Q: A phenylalanine sits on a strand of this bacterial thioesterase, where a minibinder lies alongside it. The target sequence is: MKSTTEINVRFSDCDPMGHVNNANYFTYMEQARVVFFKNFYDLPTEGHVGPETFPFILAEISCRFLKPVFVDQNLVVHLRVSEVKNSSFFFEYELKEKSTGDLAATGKSAQVYYDYKIGKPMPLPKEFREKLLR

The starting binder is: SGEFLELKAKSDDEAAQQAIRAFPRPAGFEYEVKLINDPEKRTTYVTVRFPYDEDLLPQVARAFGKEGIRVHLRILDADDEVLESGDLDFSAS

Predicted structure:
């Protein structure tokens, strides 16, 4: 399963050098996850969108920075499910400059279905797992 | 012989984000930031891999030391084999 998110880079996203600050790439990937789950649950059904509405943690996230991104550029974030395990699932990201198709960054993340009350990972619900694999 | 530096550290998430925001930028080269979150210990583990440049070390010390974060560094060759490692002492306070 996969999704696409468009990001309009703002002046406030950039440092004084005119490049997107590296920390904001993680924010763009977070927005891509929100878009993915909106599509995943066919919103507008109340209470079913975004990482906060699911008992899972972002156990791991990485970003490889390849080319700088400047103010007023548009990014397209391609997100795909790369692997599904018993209690976890993985995303891969490609962040491309919209007008050129140039690859600006790549990313990966691991999400773990997690019960905060007992502090342990839990098996992915069957219906959730089945839909991720589509 | 050293091609890359690999920084490893642990802190709370906000301190880790501030250090990454302040991290010096290697000119013209790709680099990688990886974050691992352990909610049980309330700890974020940071790995940054960037091109070897001795002149970056004081700036790395500033970025992480300002947040009180202890850093372990490794010097890697082109095949990611460890040539040298050690801790940076940021306690200039």
């Amino acid at each position: 399963m996969k999704s696409t998110t468009e990001i309009n880079v703002r002046f406030s996203d950039c440092d004084p050098m005119g490049h997107v600050n590296n920390a904001n790439y993680f924010t763009y990937m977070e927005q891509a996850r929100v878009v993915f789950f909106k599509n995943f649950y066919d919103l507008p059904t109340e209470g079913h969108v975004g990482p906060e509405t699911f008992p899972f943690i972002l156990a791991e996230i990485s970003c490889r920075f390849l080319k700088p991104v400047f103010v007023d550029q548009n990014l397209v974030v391609h997100l795909r499910v790369s692997e599904v395990k018993n209690s976890s699932f993985f995303f891969e990201y490609e962040l491309k400059e919209k007008s050129t198709g140039d690859l600006a960054a790549t990313g990966k993340s691991a999400q773990v279905y997690y019960d905060y009350k007992i502090g342990k990972p839990m098996p992915l619900p069957k219906e959730f797992r089945e839909k991720l694999l589509r | 012989s050293g091609e890359f530096l690999e920084l490893k550290a642990k802190s709370d998430d906000e301190a880790a984000q501030q250090a990454i925001r302040a991290f010096p930028r290697p000119a013209g080269f790709e680099y990688e930031v990886k974050l691992i979150n352990d909610p049980e210990k309330r700890t974020t583990y940071v790995t940054v891999r960037f091109p070897y440049d001795e002149d970056l070390l004081p700036q790395v010390a500033r970025a992480f030391g300002k947040e009180g974060i202890r850093v372990h560094l490794r010097i890697l060759d082109a095949d990611d084999e460890v040539l040298e490692s050690g801790d940076l002492d940021f306690s200039a306070s």

How do they meet?

A: Every structure and outcome here is a computed prediction, with nothing measured. The binder's second strand, Y31 to N37, pairs backbone to backbone with the target's A59, I61, C63 and that phenylalanine, F65. Binder R21, on the first helix, touches target N21 and A23.

Q: Is binding gained or reduced with E30A and Y31R?

A: Reduced, the prediction says. Binder E30, in a loop, has a salt bridge to target R64, while Y31 hydrogen-bonds to target N22 and rests against F65. Alanine cannot pair charges, and arginine brings charge to an aromatic contact. No reliable pose emerges, and either mutation could be responsible.

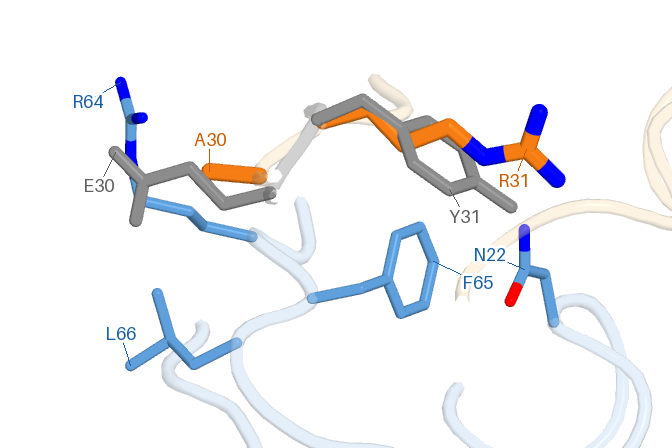
Y31R and E30A near N22, R64, F65 and L66, with old side chains gray, new ones orange and target residues blue. Here and below, any dashes link polar atoms that lie close in one sampled model; the discussion ignores those that don't recur across predictions.

Q: Do E30Q and E40I make a better or a worse binder?

A: A worse one, as modelled. Q30 still leans on target L66 but, being neutral, loses the R64 salt bridge, a plausible cause. Binder loop position 40 only grazes the target either way.

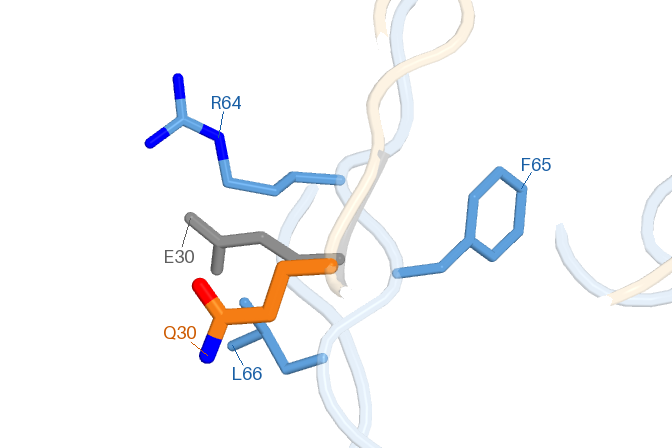
E30Q beside target R64, F65 and L66.

Q: How do Y31S and T44V affect the thermodynamic favourability of binding?

A: It is predicted to fall sharply, with no dependable pose. Binder T44, on the third strand, has no steady target contact, so suspicion falls on serine, too small to cover target F65 as tyrosine does.

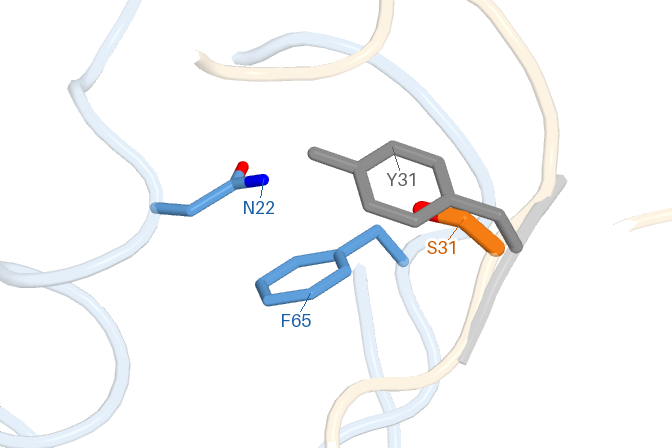
Y31S with target N22 and F65.

Q: Do R21K and R25Y favour binding or disfavour it?

A: They strongly disfavour it in the prediction, leaving the pose uncertain. Lysine keeps the charge at binder position 21, but tyrosine cannot replace the salt bridge from loop residue R25 to target D15, which may be the greater loss.

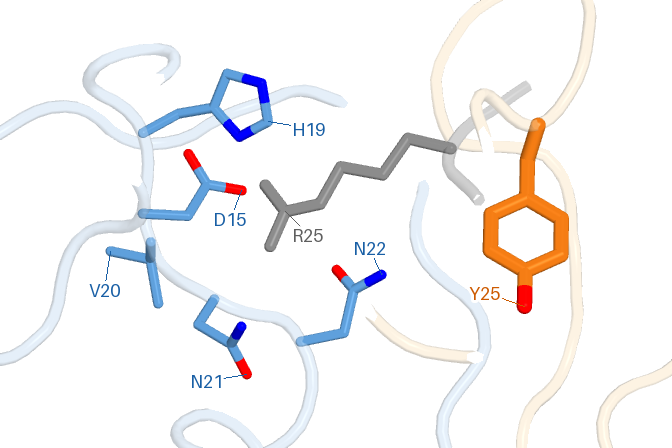
R25Y near target D15, H19 and N22.

Q: Would R21G and R25N tighten or loosen the grip?

A: Loosen it, by computation, and the binder's placement is again unclear. Glycine removes the side chain lying against target N21 and A23 and can destabilise a helix, while asparagine has no charge to offer D15.

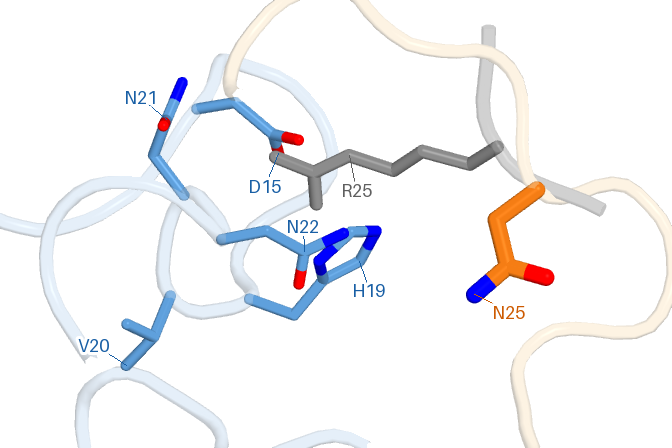
R25N near target D15, N21 and N22.

Q: Are Y31N and E32Q harmful or helpful?

A: Very harmful, it is predicted, with no trustworthy pose. Asparagine lacks the ring that meets target F65, and glutamine removes a negative charge beside target R64. Their shares cannot be separated.

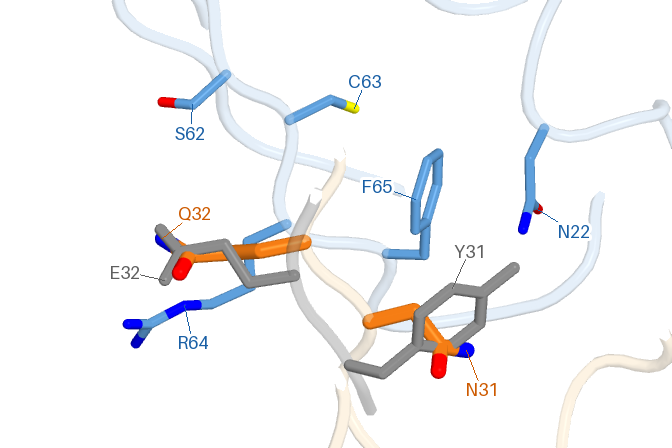
Y31N and E32Q facing target N22, R64 and F65.

Q: Is binding gained or reduced with K34E and L35I?

A: Predicted binding is reduced. On the pairing strand, I35 keeps its backbone bond to target I61 and adds contact with F26. But E34 replaces a salt bridge to target E60 with neighbouring like charges, and that repulsion probably dominates.

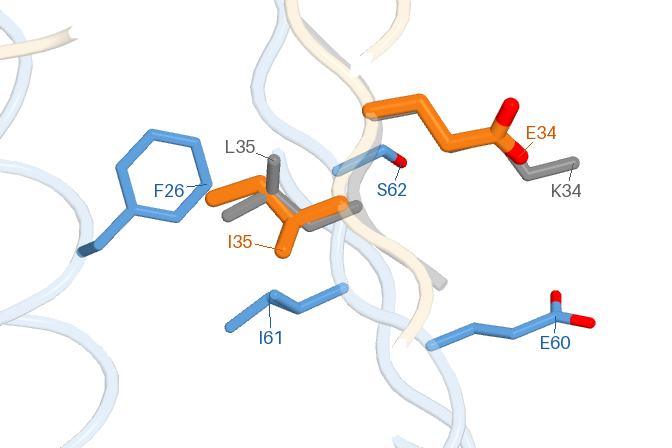
K34E and L35I against target F26, E60 and I61.

Q: Is the binder better or worse with Y31L and V33I?

A: Far better, as computed, and this candidate becomes the running best. L31 gives up the hydrogen bond to target N22 but stays on F65, while the larger I33 may fill the nonpolar space by F26 and F65 more snugly. Neither mutation earns sole credit. Elsewhere, the backbone of binder F23 bonds to target N22, binder R25 reaches F65, and binder E40 hydrogen-bonds to target Y114.

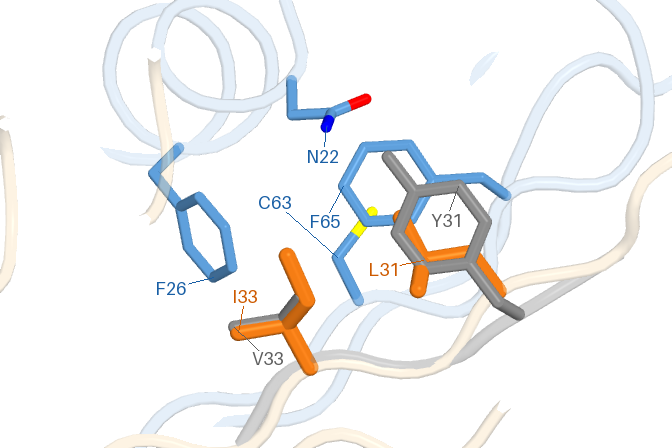
Y31L and V33I with target N22, F26, C63 and F65.

Q: What do R21F and L35Y do to the favourability of binding?

A: It drops steeply in the model. Binder F21 shifts its backbone bond from target N21 to N22, and Y35 touches F26 and I61 as leucine does. The hydrogen bonds from binder F23 to N22, N37 to L58 and E40 to Y114 disappear, suggesting that the rings unsettle the fit.

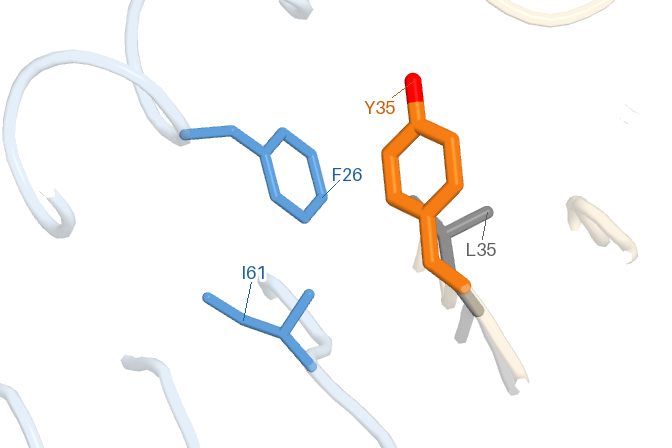
L35Y against target F26 and I61.

Q: Do R25I and I33Q favour binding or disfavour it?

A: They are predicted to disfavour it heavily, and no convincing pose remains. Isoleucine cannot make the hydrogen bond that binder R25 now gives target N22, and glutamine puts a polar group against target F26 and F65.

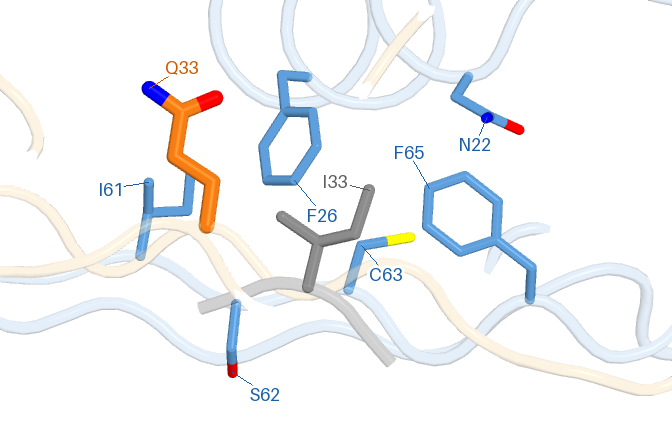
I33Q laid onto the earlier design's pose, near target F26, C63 and F65.

Q: Would R25F and E30A tighten or loosen the grip?

A: Loosen it greatly, the model suggests. Binder F25 touches target H19 and N22 without arginine's hydrogen bond, and A30 loses both R64 and L66. Nonpolar contact seems a poor trade for those polar links.

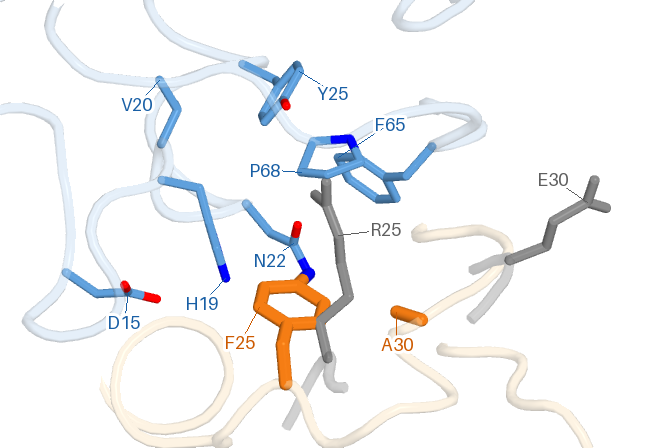
R25F and E30A near target H19, N22 and F65.

Q: Are R25Q and E40G harmful or helpful?

A: Markedly harmful, as predicted. Binder Q25 bonds to the backbone of target V20 but leaves F65, and G40 loses the bond to Y114. A new salt bridge from binder E32 to target R64 apparently cannot compensate.

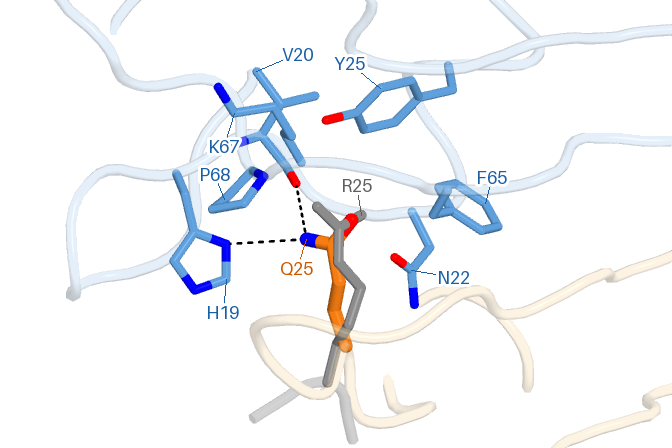
R25Q among target V20, N22 and F65.

Q: Is binding gained or reduced with K34Q and N37H?

A: Reduced, by prediction. Binder Q34 trades the salt bridge to target E60 for a neutral hydrogen bond. H37 keeps the strand pairing with target A59 but loses asparagine's bond to the L58 backbone. Either could contribute.

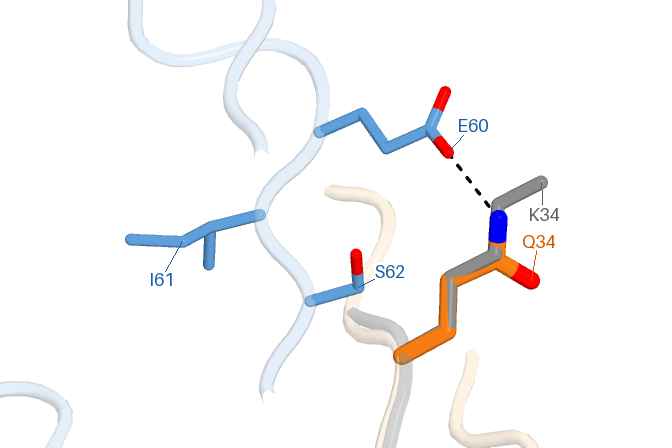
K34Q beside target E60 and S62.

Q: Do R21L and E30L give a better or a worse binder?

A: A much worse one, computationally. Binder L21 keeps target A23 but lets go of N21, and L30 exchanges R64 and L66 for F65. Although binder E32 takes up a salt bridge with R64, these spots seem to suit the original charged residues.

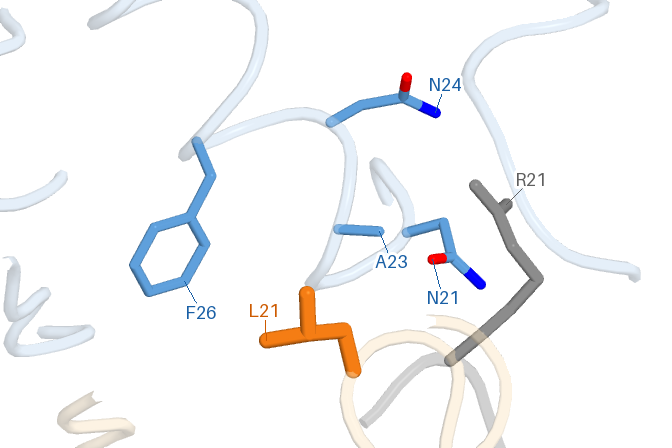
R21L near target N21 and A23.

Q: How is the favourability of binding affected by L31W and N37F?

A: It goes up in the prediction, making this candidate the running best. Binder W31 spans target N22 and F65. F37 gives up the hydrogen bond to target L58 but nestles against L58 and I61. Strand pairing holds, and binder R25 moves to target P68. Added nonpolar contact probably explains the gain, though the mutations are not tested apart.

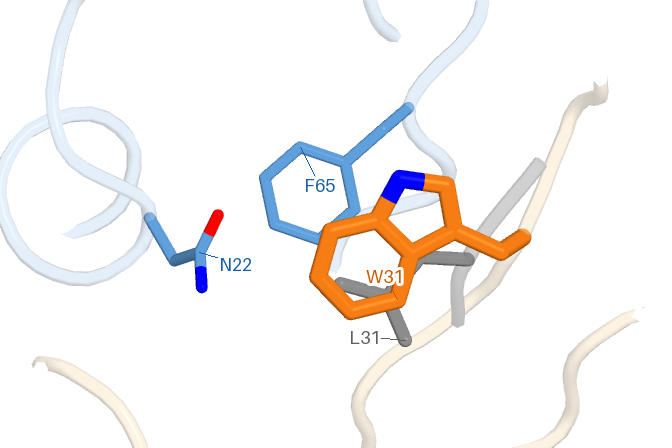
L31W against target N22 and F65.

Q: Do F23V and W31S favour binding or disfavour it?

A: They disfavour it, as modelled. Binder position 23 bonds to target N22 through its backbone, which valine preserves. S31 keeps the strand pairing but loses side-chain contact with N22 and F65, the likelier cost.

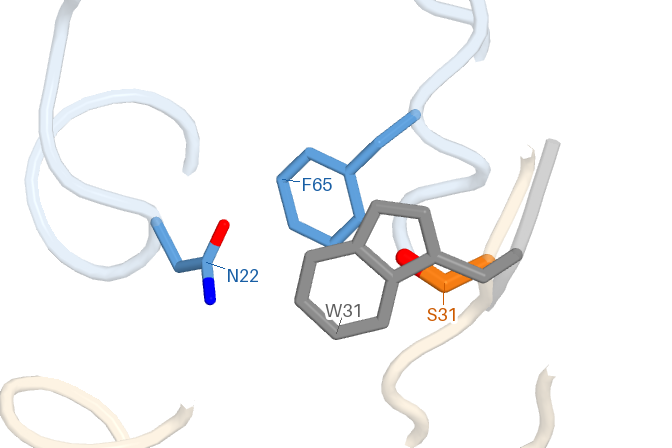
W31S with target N22 and F65.

Q: Would Q17M and K34R tighten or loosen the grip?

A: Neither, going by the prediction, so they are not carried forward. Binder helix position 17 only brushes target A23 either way. R34 stays on target S62 without the E60 salt bridge, suggesting that bridge is dispensable here.

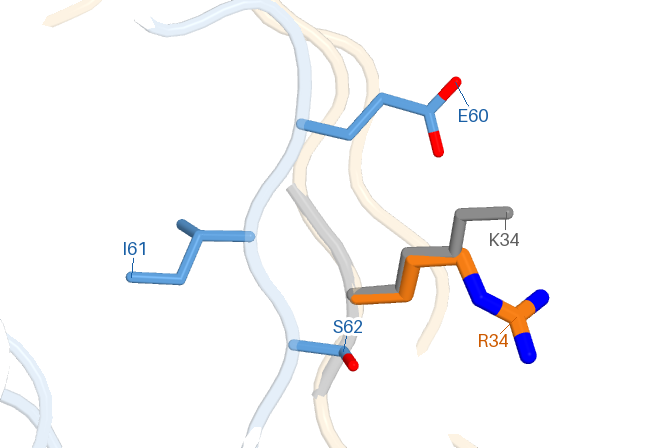
K34R beside target E60 and S62.

Q: Which design is best overall?

A: The one carrying Y31W, V33I and N37F, predicted to bind far better than the start, with a confidently modelled interface. Its sequence is: SGEFLELKAKSDDEAAQQAIRAFPRPAGFEWEIKLIFDPEKRTTYVTVRFPYDEDLLPQVARAFGKEGIRVHLRILDADDEVLESGDLDFSAS

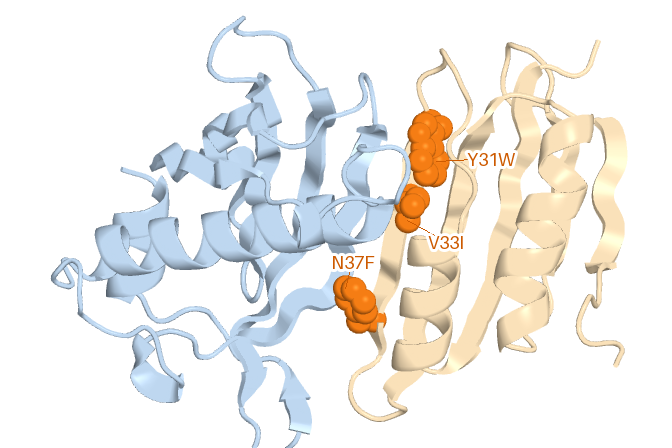
The final complex, with the target pale blue, the binder pale orange and side chains that differ from the start as orange spheres.

Q: What does this target want from a binder?

A: The predictions favour a strand paired along target A59 to F65 and lined with nonpolar side chains. On the binder, that means tryptophan or leucine at 31 over target F65, isoleucine at 33 against F26 and F65, leucine at 35 against F26 and I61, and phenylalanine at 37 against L58 and I61. Around these, they favour keeping binder R21 and R25, glutamate at 30 for target R64, and a positive residue at 34 near target E60.

Candidates fare worse with small or polar replacements at 31, glutamine at 33, glutamate at 34, tyrosine at 35, or substitutions at 21, 25 or 30. Since all the mutations come in pairs, each single preference remains an inference.